Substitutions in a minibinder against a DUF892 family protein

The target is a DUF892 family protein from a Gemmatimonadales bacterium.

Target sequence: MMTQEALGTYLNDHLAGSITAVEVLERAIESSEGSPLQSFLSELLEAIEDDQDLLRHLLKRIGVAESPLKKAGAWLAEKAGRPKLRDSGNPAAIGRLEMLEMLATGIYGKLALWRSLEVAASRHPELGDLDFEGLQRRAKEQHDSVEIHRLAAAREAL

Starting binder sequence: MTNEDLREIFHIPVRSMYIMRRAALERLKAAAGGERAEEIQREIDALDREYVRAMAGVDERWS

Predicted complex (target, then binder):
Amino acid sequence: MMTQEALGTYLNDHLAGSITAVEVLERAIESSEGSPLQSFLSELLEAIEDDQDLLRHLLKRIGVAESPLKKAGAWLAEKAGRPKLRDSGNPAAIGRLEMLEMLATGIYGKLALWRSLEVAASRHPELGDLDFEGLQRRAKEQHDSVEIHRLAAAREAL
Amino acid sequence: MTNEDLREIFHIPVRSMYIMRRAALERLKAAAGGERAEEIQREIDALDREYVRAMAGVDERWS
Repeated sequence: MMTQEALGTYLNDHLAGSITAVEVLERAIESSEGSPLQSFLSELLEAIEDDQDLLRHLLKRIGVAESPLKKAGAWLAEKAGRPKLRDSGNPAAIGRLEMLEMLATGIYGKLALWRSLEVAASRHPELGDLDFEGLQRRAKEQHDSVEIHRLAAAREAL
Repeated sequence: MTNEDLREIFHIPVRSMYIMRRAALERLKAAAGGERAEEIQREIDALDREYVRAMAGVDERWS
């Protein structure tokens, strides 16, 4: 297997995860009308879409077709199958907590992506113009911002 | 956010993973023959059952 094929597979795996994240965000934004959460989720969506566009650009640059039919969101599906929350005092807050955990985990995966690409850049000149420090910093800032909202939901739910 | 909203939100990752896993298994089955293809079909059948249970679980959790 050529190393460029492995890079393409890795990029496609992350693209698939970002597609799921975008769908979750779009639905959550629709259901957060009139809430400060809506504004936050909208800003996060824009940032994730920018990174998604970068992934598509990188795939095009290395000549690998988009193939986002990979194992995205496995842990998210596992959480979604849990039993009814009968005795929760605030089921909406638990739902927000779990949704925000999905997003935080995905953003940590994006940070891992940028770190991996930074290590791989010496073997892939196509990656040489990426601002890895900036990408990593923004992913960390996005994660920290989600974490603020996630902990607020935890205080309400737990 | 209502229970209906949360139900729809949590359907998304379950459906996405199911679609991707099923497509991968179908490709493997198409490349296989005989007993191997039958084994893969049993995995597809198990995945289909898992999906139905997972979606019902989301429906119940956010009923």

All structures and binding effects described here are computed predictions, and none has been measured.

Round 1 makes Met1→Thr, Met17→Phe and Gly57→Phe in the starting binder. Met1 rests on target Ala28, Ser31 and Met99, Met17 lies against target Ala74 and Ala77, and Gly57 grazes target Ala80. The variant ranks far lower. No reliable pose emerges, so lost packing cannot be distinguished from crowding by the new rings.

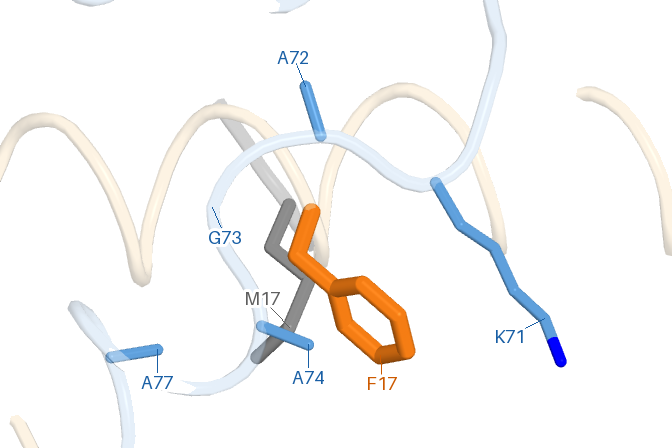
Met17→Phe overlaid on the earlier pose near target Ala74 and Ala77, with the old side chain gray, the new one orange and target residues blue. Only one of the repeated predictions is pictured each time, with dashes for its possible hydrogen bonds; the discussion ignores those that don't recur across predictions.

Round 2 tests Glu8→Asp and Met20→Tyr. Glu8 forms a salt bridge with target Arg27, and Met20 contacts target Leu69 and Lys70. The pair is predicted to be neutral and is not kept. Both new residues retain these partners, which suggests some latitude in side-chain size.

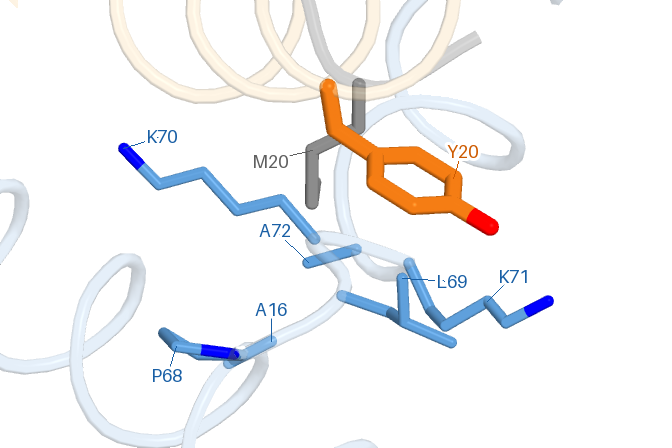
Met20→Tyr beside target Leu69 and Lys70.

Round 3 introduces Ser16→Asn and Gly57→Ala. Ser16 only brushes target Thr20 and Glu23, as Gly57 does target Ala80. Computed binding goes up, and this becomes the running best. Asn16 hydrogen-bonds to target Thr20 and Glu23, binder Arg15 gains a salt bridge to that glutamate, and Ala57 lightly touches target Ala80 and Gly81. The longer amide plausibly reaches polar partners that serine could not, although alanine may also help by stabilizing its helix.

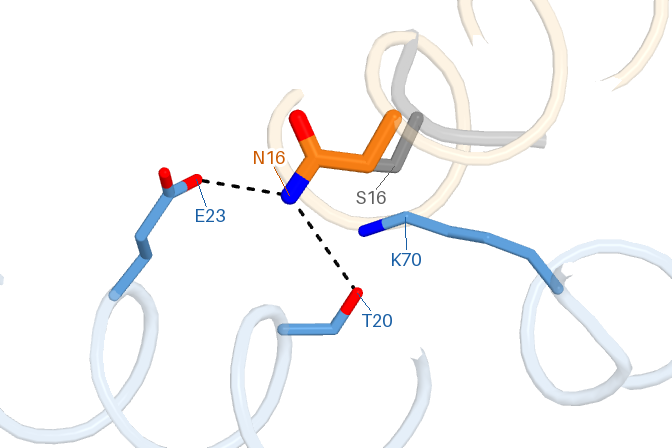
Ser16→Asn with target Thr20, Glu23 and Lys70.

Round 4 combines Glu8→Asp, at the salt bridge to target Arg27, with Pro13→Val, where proline contacts target Leu76. This is predicted to be strongly deleterious. The binder has no dependable placement, and since both substitutions retain the general character of the old side chains, the cause is unclear.

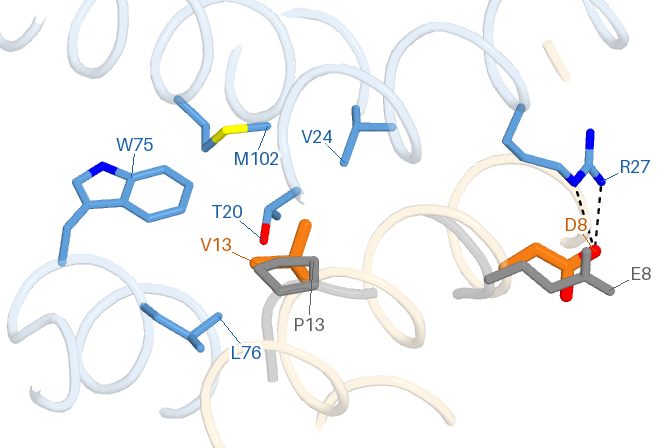
Pro13→Val and Glu8→Asp with target Leu76 and Arg27.

In round 5, Asn16→Phe replaces the hydrogen-bonding partner of target Thr20 and Glu23, and Trp62→Tyr replaces a ring lying on target Leu85, Ile94 and Gly95. Computed binding goes down sharply. No pose can be trusted, but phenylalanine cannot make the amide's hydrogen bonds, which is one possible cause.

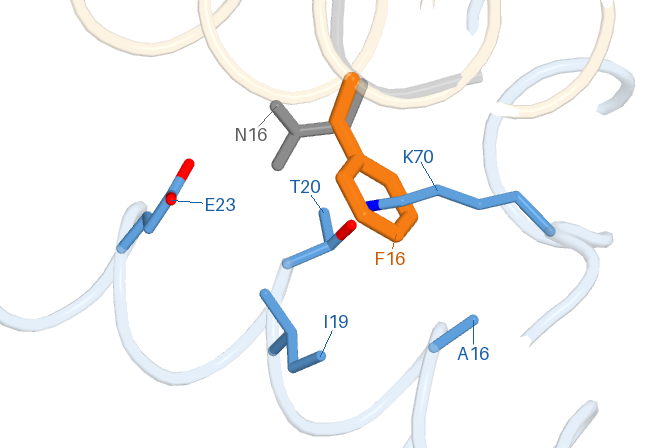
Asn16→Phe overlaid on the earlier pose near target Thr20 and Glu23.

Round 6 pairs Phe10→Leu with Ile12→Arg. Phe10 sits against target Leu76, Glu98 and Met99, and Ile12 against target Glu23 and Val24. The design ranks much lower. Its placement is uncertain; leucine may fill the site less well, or the new arginine may be repelled by target Arg27.

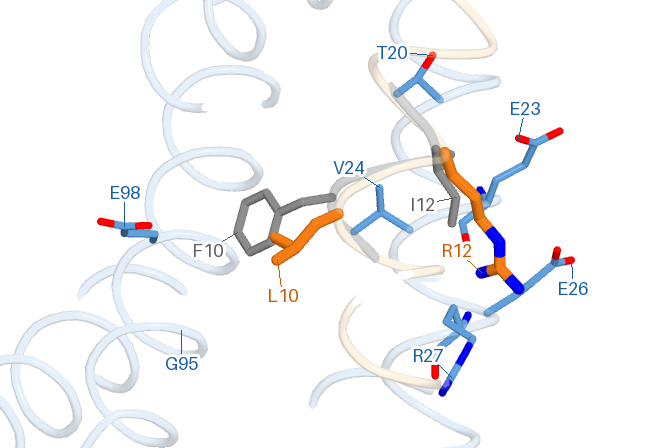
Phe10→Leu and Ile12→Arg overlaid on the earlier pose near target Glu23, Val24 and Glu98.

Round 7 makes Glu4→Lys, Pro13→Ala and Asn16→Phe. Glu4 skims target Arg27, Pro13 meets target Leu76, and Asn16 bonds to target Thr20 and Glu23. The set is predicted to diminish binding greatly, and no clear pose results. Phe16 is shared with round 5, adding to the suspicion that an aromatic ring suits this polar site poorly.

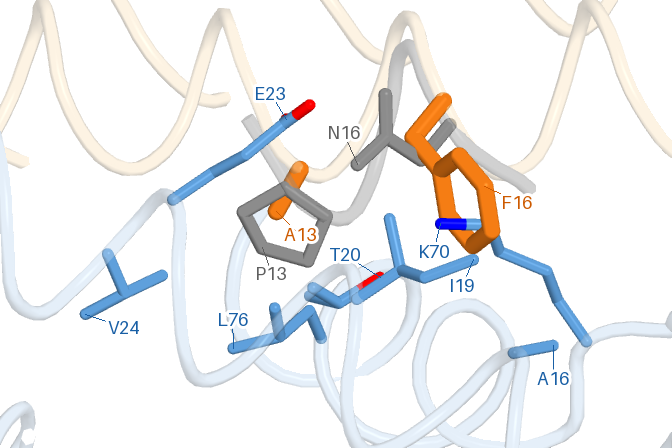
Asn16→Phe and Pro13→Ala overlaid on the earlier pose near target Thr20, Glu23 and Leu76.

Round 8 tries Met1→Glu, Glu8→Gln and Met17→Ala. Met1 touches target Ala28 and Met99, Glu8 pairs with target Arg27, and Met17 touches target Gly73. A large drop in computed binding follows. The complex is not confidently modelled, and placing a charge on a nonpolar patch, neutralizing a salt bridge or shortening residue 17 could each contribute.

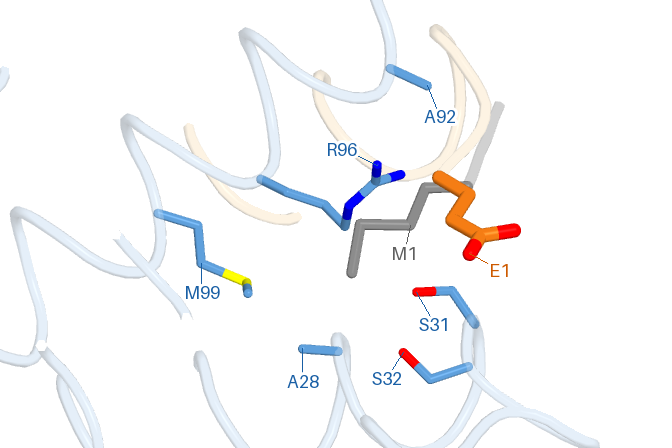
Met1→Glu overlaid on the earlier pose near target Ala28 and Met99.

Round 9 brings Ile12→Phe, Arg15→Met and Asn16→His. All three original residues engage target Glu23, through packing, a salt bridge and a hydrogen bond respectively; Ile12 also meets target Val24, and Asn16 target Thr20. The result ranks far below the running best. Without a credible pose, disruption of this cluster remains only a likely explanation.

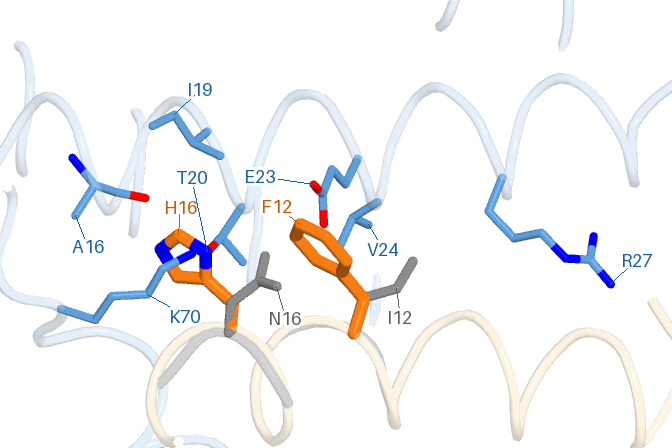
Asn16→His and Ile12→Phe overlaid on the earlier pose near target Thr20, Glu23 and Val24.

Round 10 comprises Ile9→Val, Arg21→His and Arg61→Leu. Ile9 nestles against target Arg27, Ala28 and Met99, while Arg21 has no lasting target contact. Arg61 forms a salt bridge with target Glu98, bonds to the target Lys79 backbone and touches target Arg82 and Leu85. The combination is predicted to be highly deleterious, leaving the pose unresolved. Leucine cannot supply arginine's polar interactions, and valine offers less packing surface, so either may be responsible.

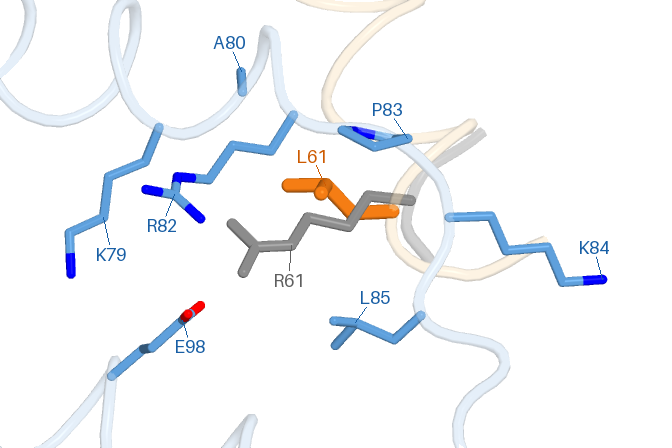
Arg61→Leu overlaid on the earlier pose near target Lys79, Arg82 and Glu98.

Round 11 makes Leu6→Met, Glu8→Asp and Trp62→Phe. Leu6 contacts target Gly95, Glu8 pairs with target Arg27, and Trp62 covers target Leu85, Ile94 and Gly95. The set is predicted to boost binding and is carried forward. Met6 spans target Ala92, Gly95 and Arg96, Asp8 keeps the salt bridge, and Phe62 settles on target Pro91 and Gly95. Binder Met1 leaves target Met99 and gains a backbone hydrogen bond with target Arg96, while binder Asn3 bonds to the target Ala92 backbone. Flexible methionine and a smaller ring may together let the binder sit closer to this helix.

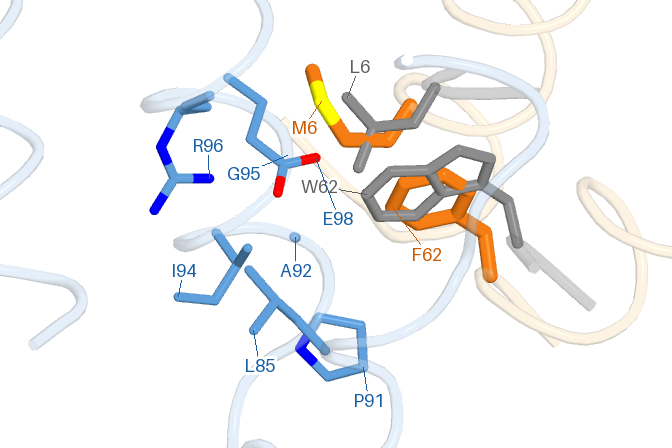
Trp62→Phe and Leu6→Met with target Pro91, Ala92, Gly95 and Arg96.

Round 12 tests Asp5→Glu, Asp8→Ser and Met17→Lys. Both aspartates form salt bridges with target Arg27, Asp5 also touches target Ser31, and Met17 lies along target Ala72, Gly73, Ala74 and Ala77. Computed binding goes down. The pose shifts: Glu5 retains only target Ser31, Ser8 hydrogen-bonds to target Arg27, Lys17 finds no steady partner, and binder Met1 loses target Arg96. Losing both salt bridges probably matters, though the lysine may share the blame.

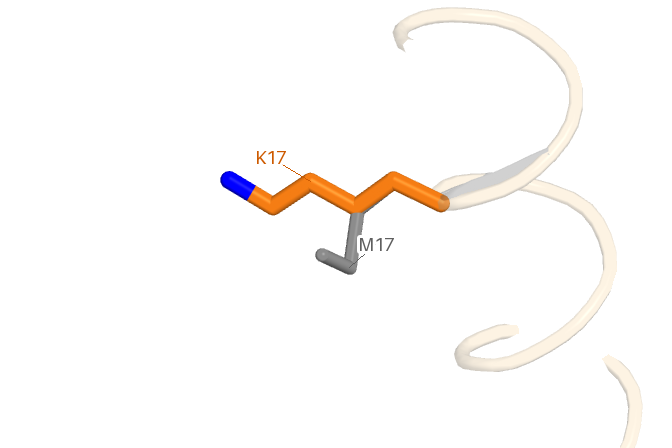
Met17→Lys, with the old binder overlaid on the new pose and no target residue near enough to draw.

Round 13 introduces Asp5→Ile, Phe10→Leu and Ile12→Trp. Asp5 engages target Arg27 and Ser31, Phe10 contacts target Ala80, Gly95, Glu98 and Met99, and Ile12 contacts target Glu23 and Val24. The variant ranks far lower and cannot be placed reliably. It repeats the Leu10 of round 6, but also removes an acid and adds bulk at position 12, so no single cause stands out.

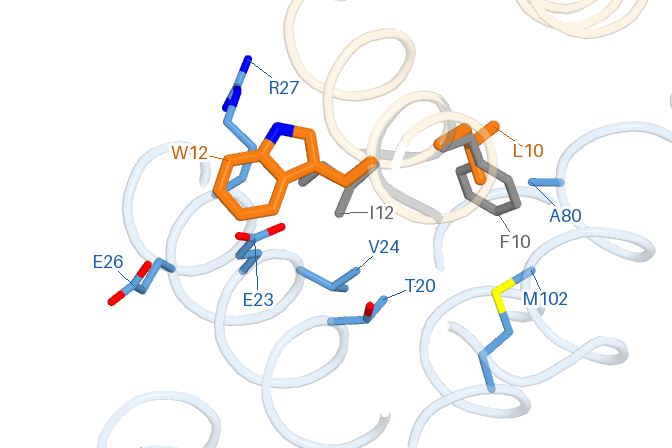
Ile12→Trp and Phe10→Leu overlaid on the earlier pose near target Glu23, Val24 and Ala80.

Round 14 combines Pro13→Val, Met17→Asp and Met20→Gly. Pro13 touches target Leu76 and Ala80, Met17 lies on target Ala72, Gly73, Ala74 and Ala77, and Met20 grazes target Lys70 and Lys71. The combination is predicted to be beneficial and becomes the running best. Val13 contacts target Leu76 and Ala77, Asp17 retains only Ala77, and Gly20 remains marginal. Binder Ile9 gains target Val24, Phe10 gains target Leu76 but loses Met99, and binder Arg27 reaches target Leu69. Replacing proline may regularize the helix while smaller neighbors let it reseat. Val13 and Asp8 also occur together in round 4, so their effect appears to depend on the surrounding sequence.

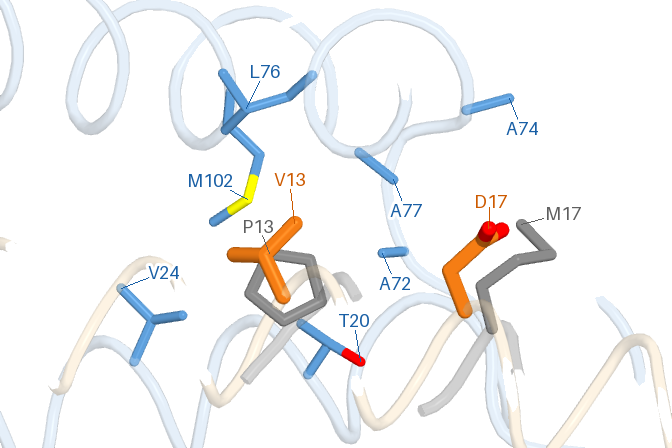
Pro13→Val and Met17→Asp with target Ala74, Leu76 and Ala77.

Round 15 makes Thr2→Asp, Ile19→Arg and Glu50→Ala. Thr2 brushes target Ala92, Ile19 brushes target Lys70, and Glu50 has no regular target partner. Computed binding is essentially unchanged, and the running best stands. Arg19 brings a like charge near target Lys70, and binder Ala23 picks up target Leu69. The substituted positions are probably too peripheral to matter much.

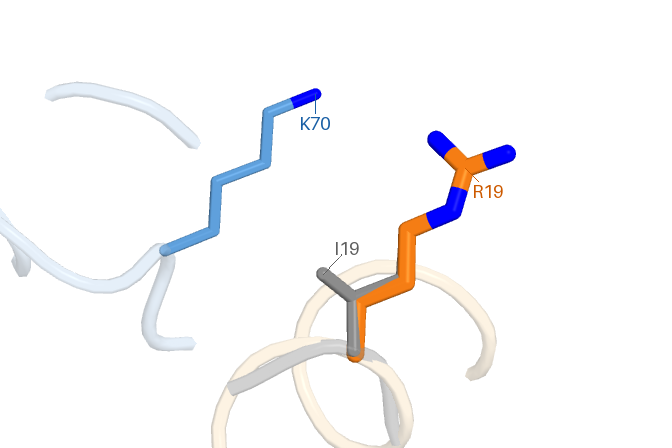
Ile19→Arg beside target Lys70.

Round 16 pairs Phe10→Ile with Ala57→Tyr. Phe10 bridges target Leu76, Ala80 and Gly95, and Ala57 rests on target Gly81. The design ranks lower. Tyr57 spreads over target Ala80, Gly81, Arg82 and Pro83, but Ile10 keeps only Ala80, and binder Glu50 approaches the like-charged target Glu78. Added contact at the edge apparently does not compensate for poorer central packing, although tyrosine could itself be unfavorable.

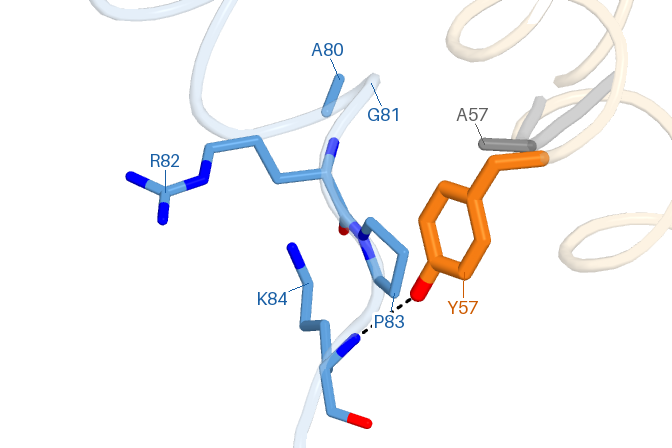
Ala57→Tyr with target Ala80, Gly81, Arg82 and Pro83.

Round 17 tests Asp8→Glu and Glu43→Gln. Asp8 pairs with target Arg27, whereas Glu43 makes no consistent target contact. The change is predicted to be neutral and is not adopted. Glu8 preserves the salt bridge, suggesting, as in round 2, that either acid serves.

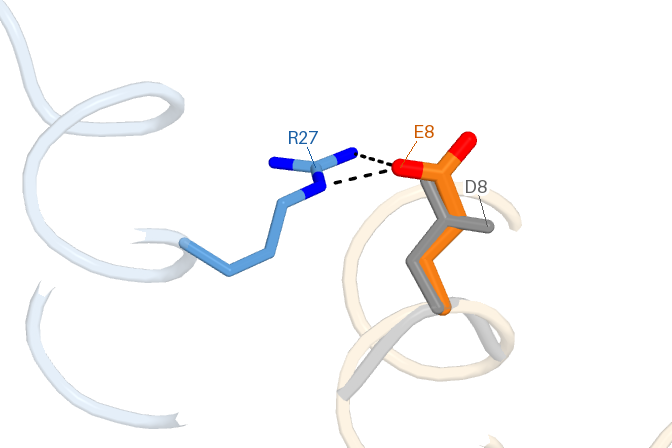
Asp8→Glu beside target Arg27.

The best design overall comes from round 14 and ranks far higher than the start, with a confidently predicted interface. It carries Leu6→Met, Glu8→Asp, Pro13→Val, Ser16→Asn, Met17→Asp, Met20→Gly, Gly57→Ala and Trp62→Phe.

Final binder sequence: MTNEDMRDIFHIVVRNDYIGRRAALERLKAAAGGERAEEIQREIDALDREYVRAMAAVDERFS

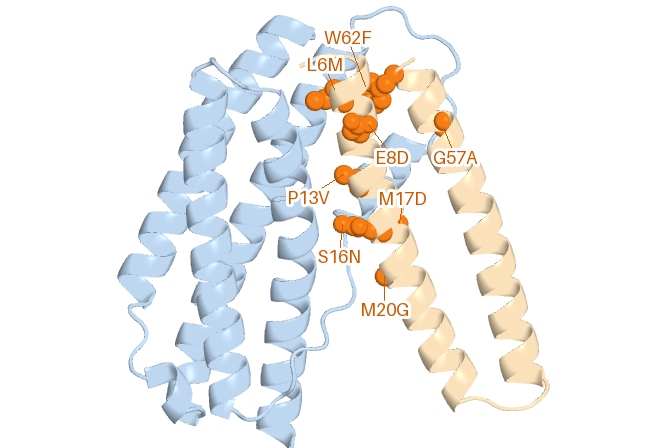
The final complex, with the target pale blue, the binder pale orange and side chains that differ from the start as orange spheres.

The predictions favor a binder with a nonpolar center: Ile9 against target Val24, Ala28 and Met99, the Phe10 ring between target Leu76, Ala80 and Gly95, and Val13 on target Leu76 and Ala77. Binder Met1, Met6 and Phe62 extend this packing along the target helix from Pro91 to Arg96. Around the center, they favor Asp5 and either acid at position 8 facing target Arg27, Asn16 bonding to target Thr20 and Glu23, and Arg61 pairing with target Glu98. The best design also keeps Ile12 against target Glu23 and has small residues at positions 17, 20 and 57.

The predictions disfavor variants that remove these salt bridges, replace Met1 or Phe10, enlarge residue 12, or put aromatic rings at positions 16 or 57. Every substitution is tested alongside others, so these preferences are inferred from combinations.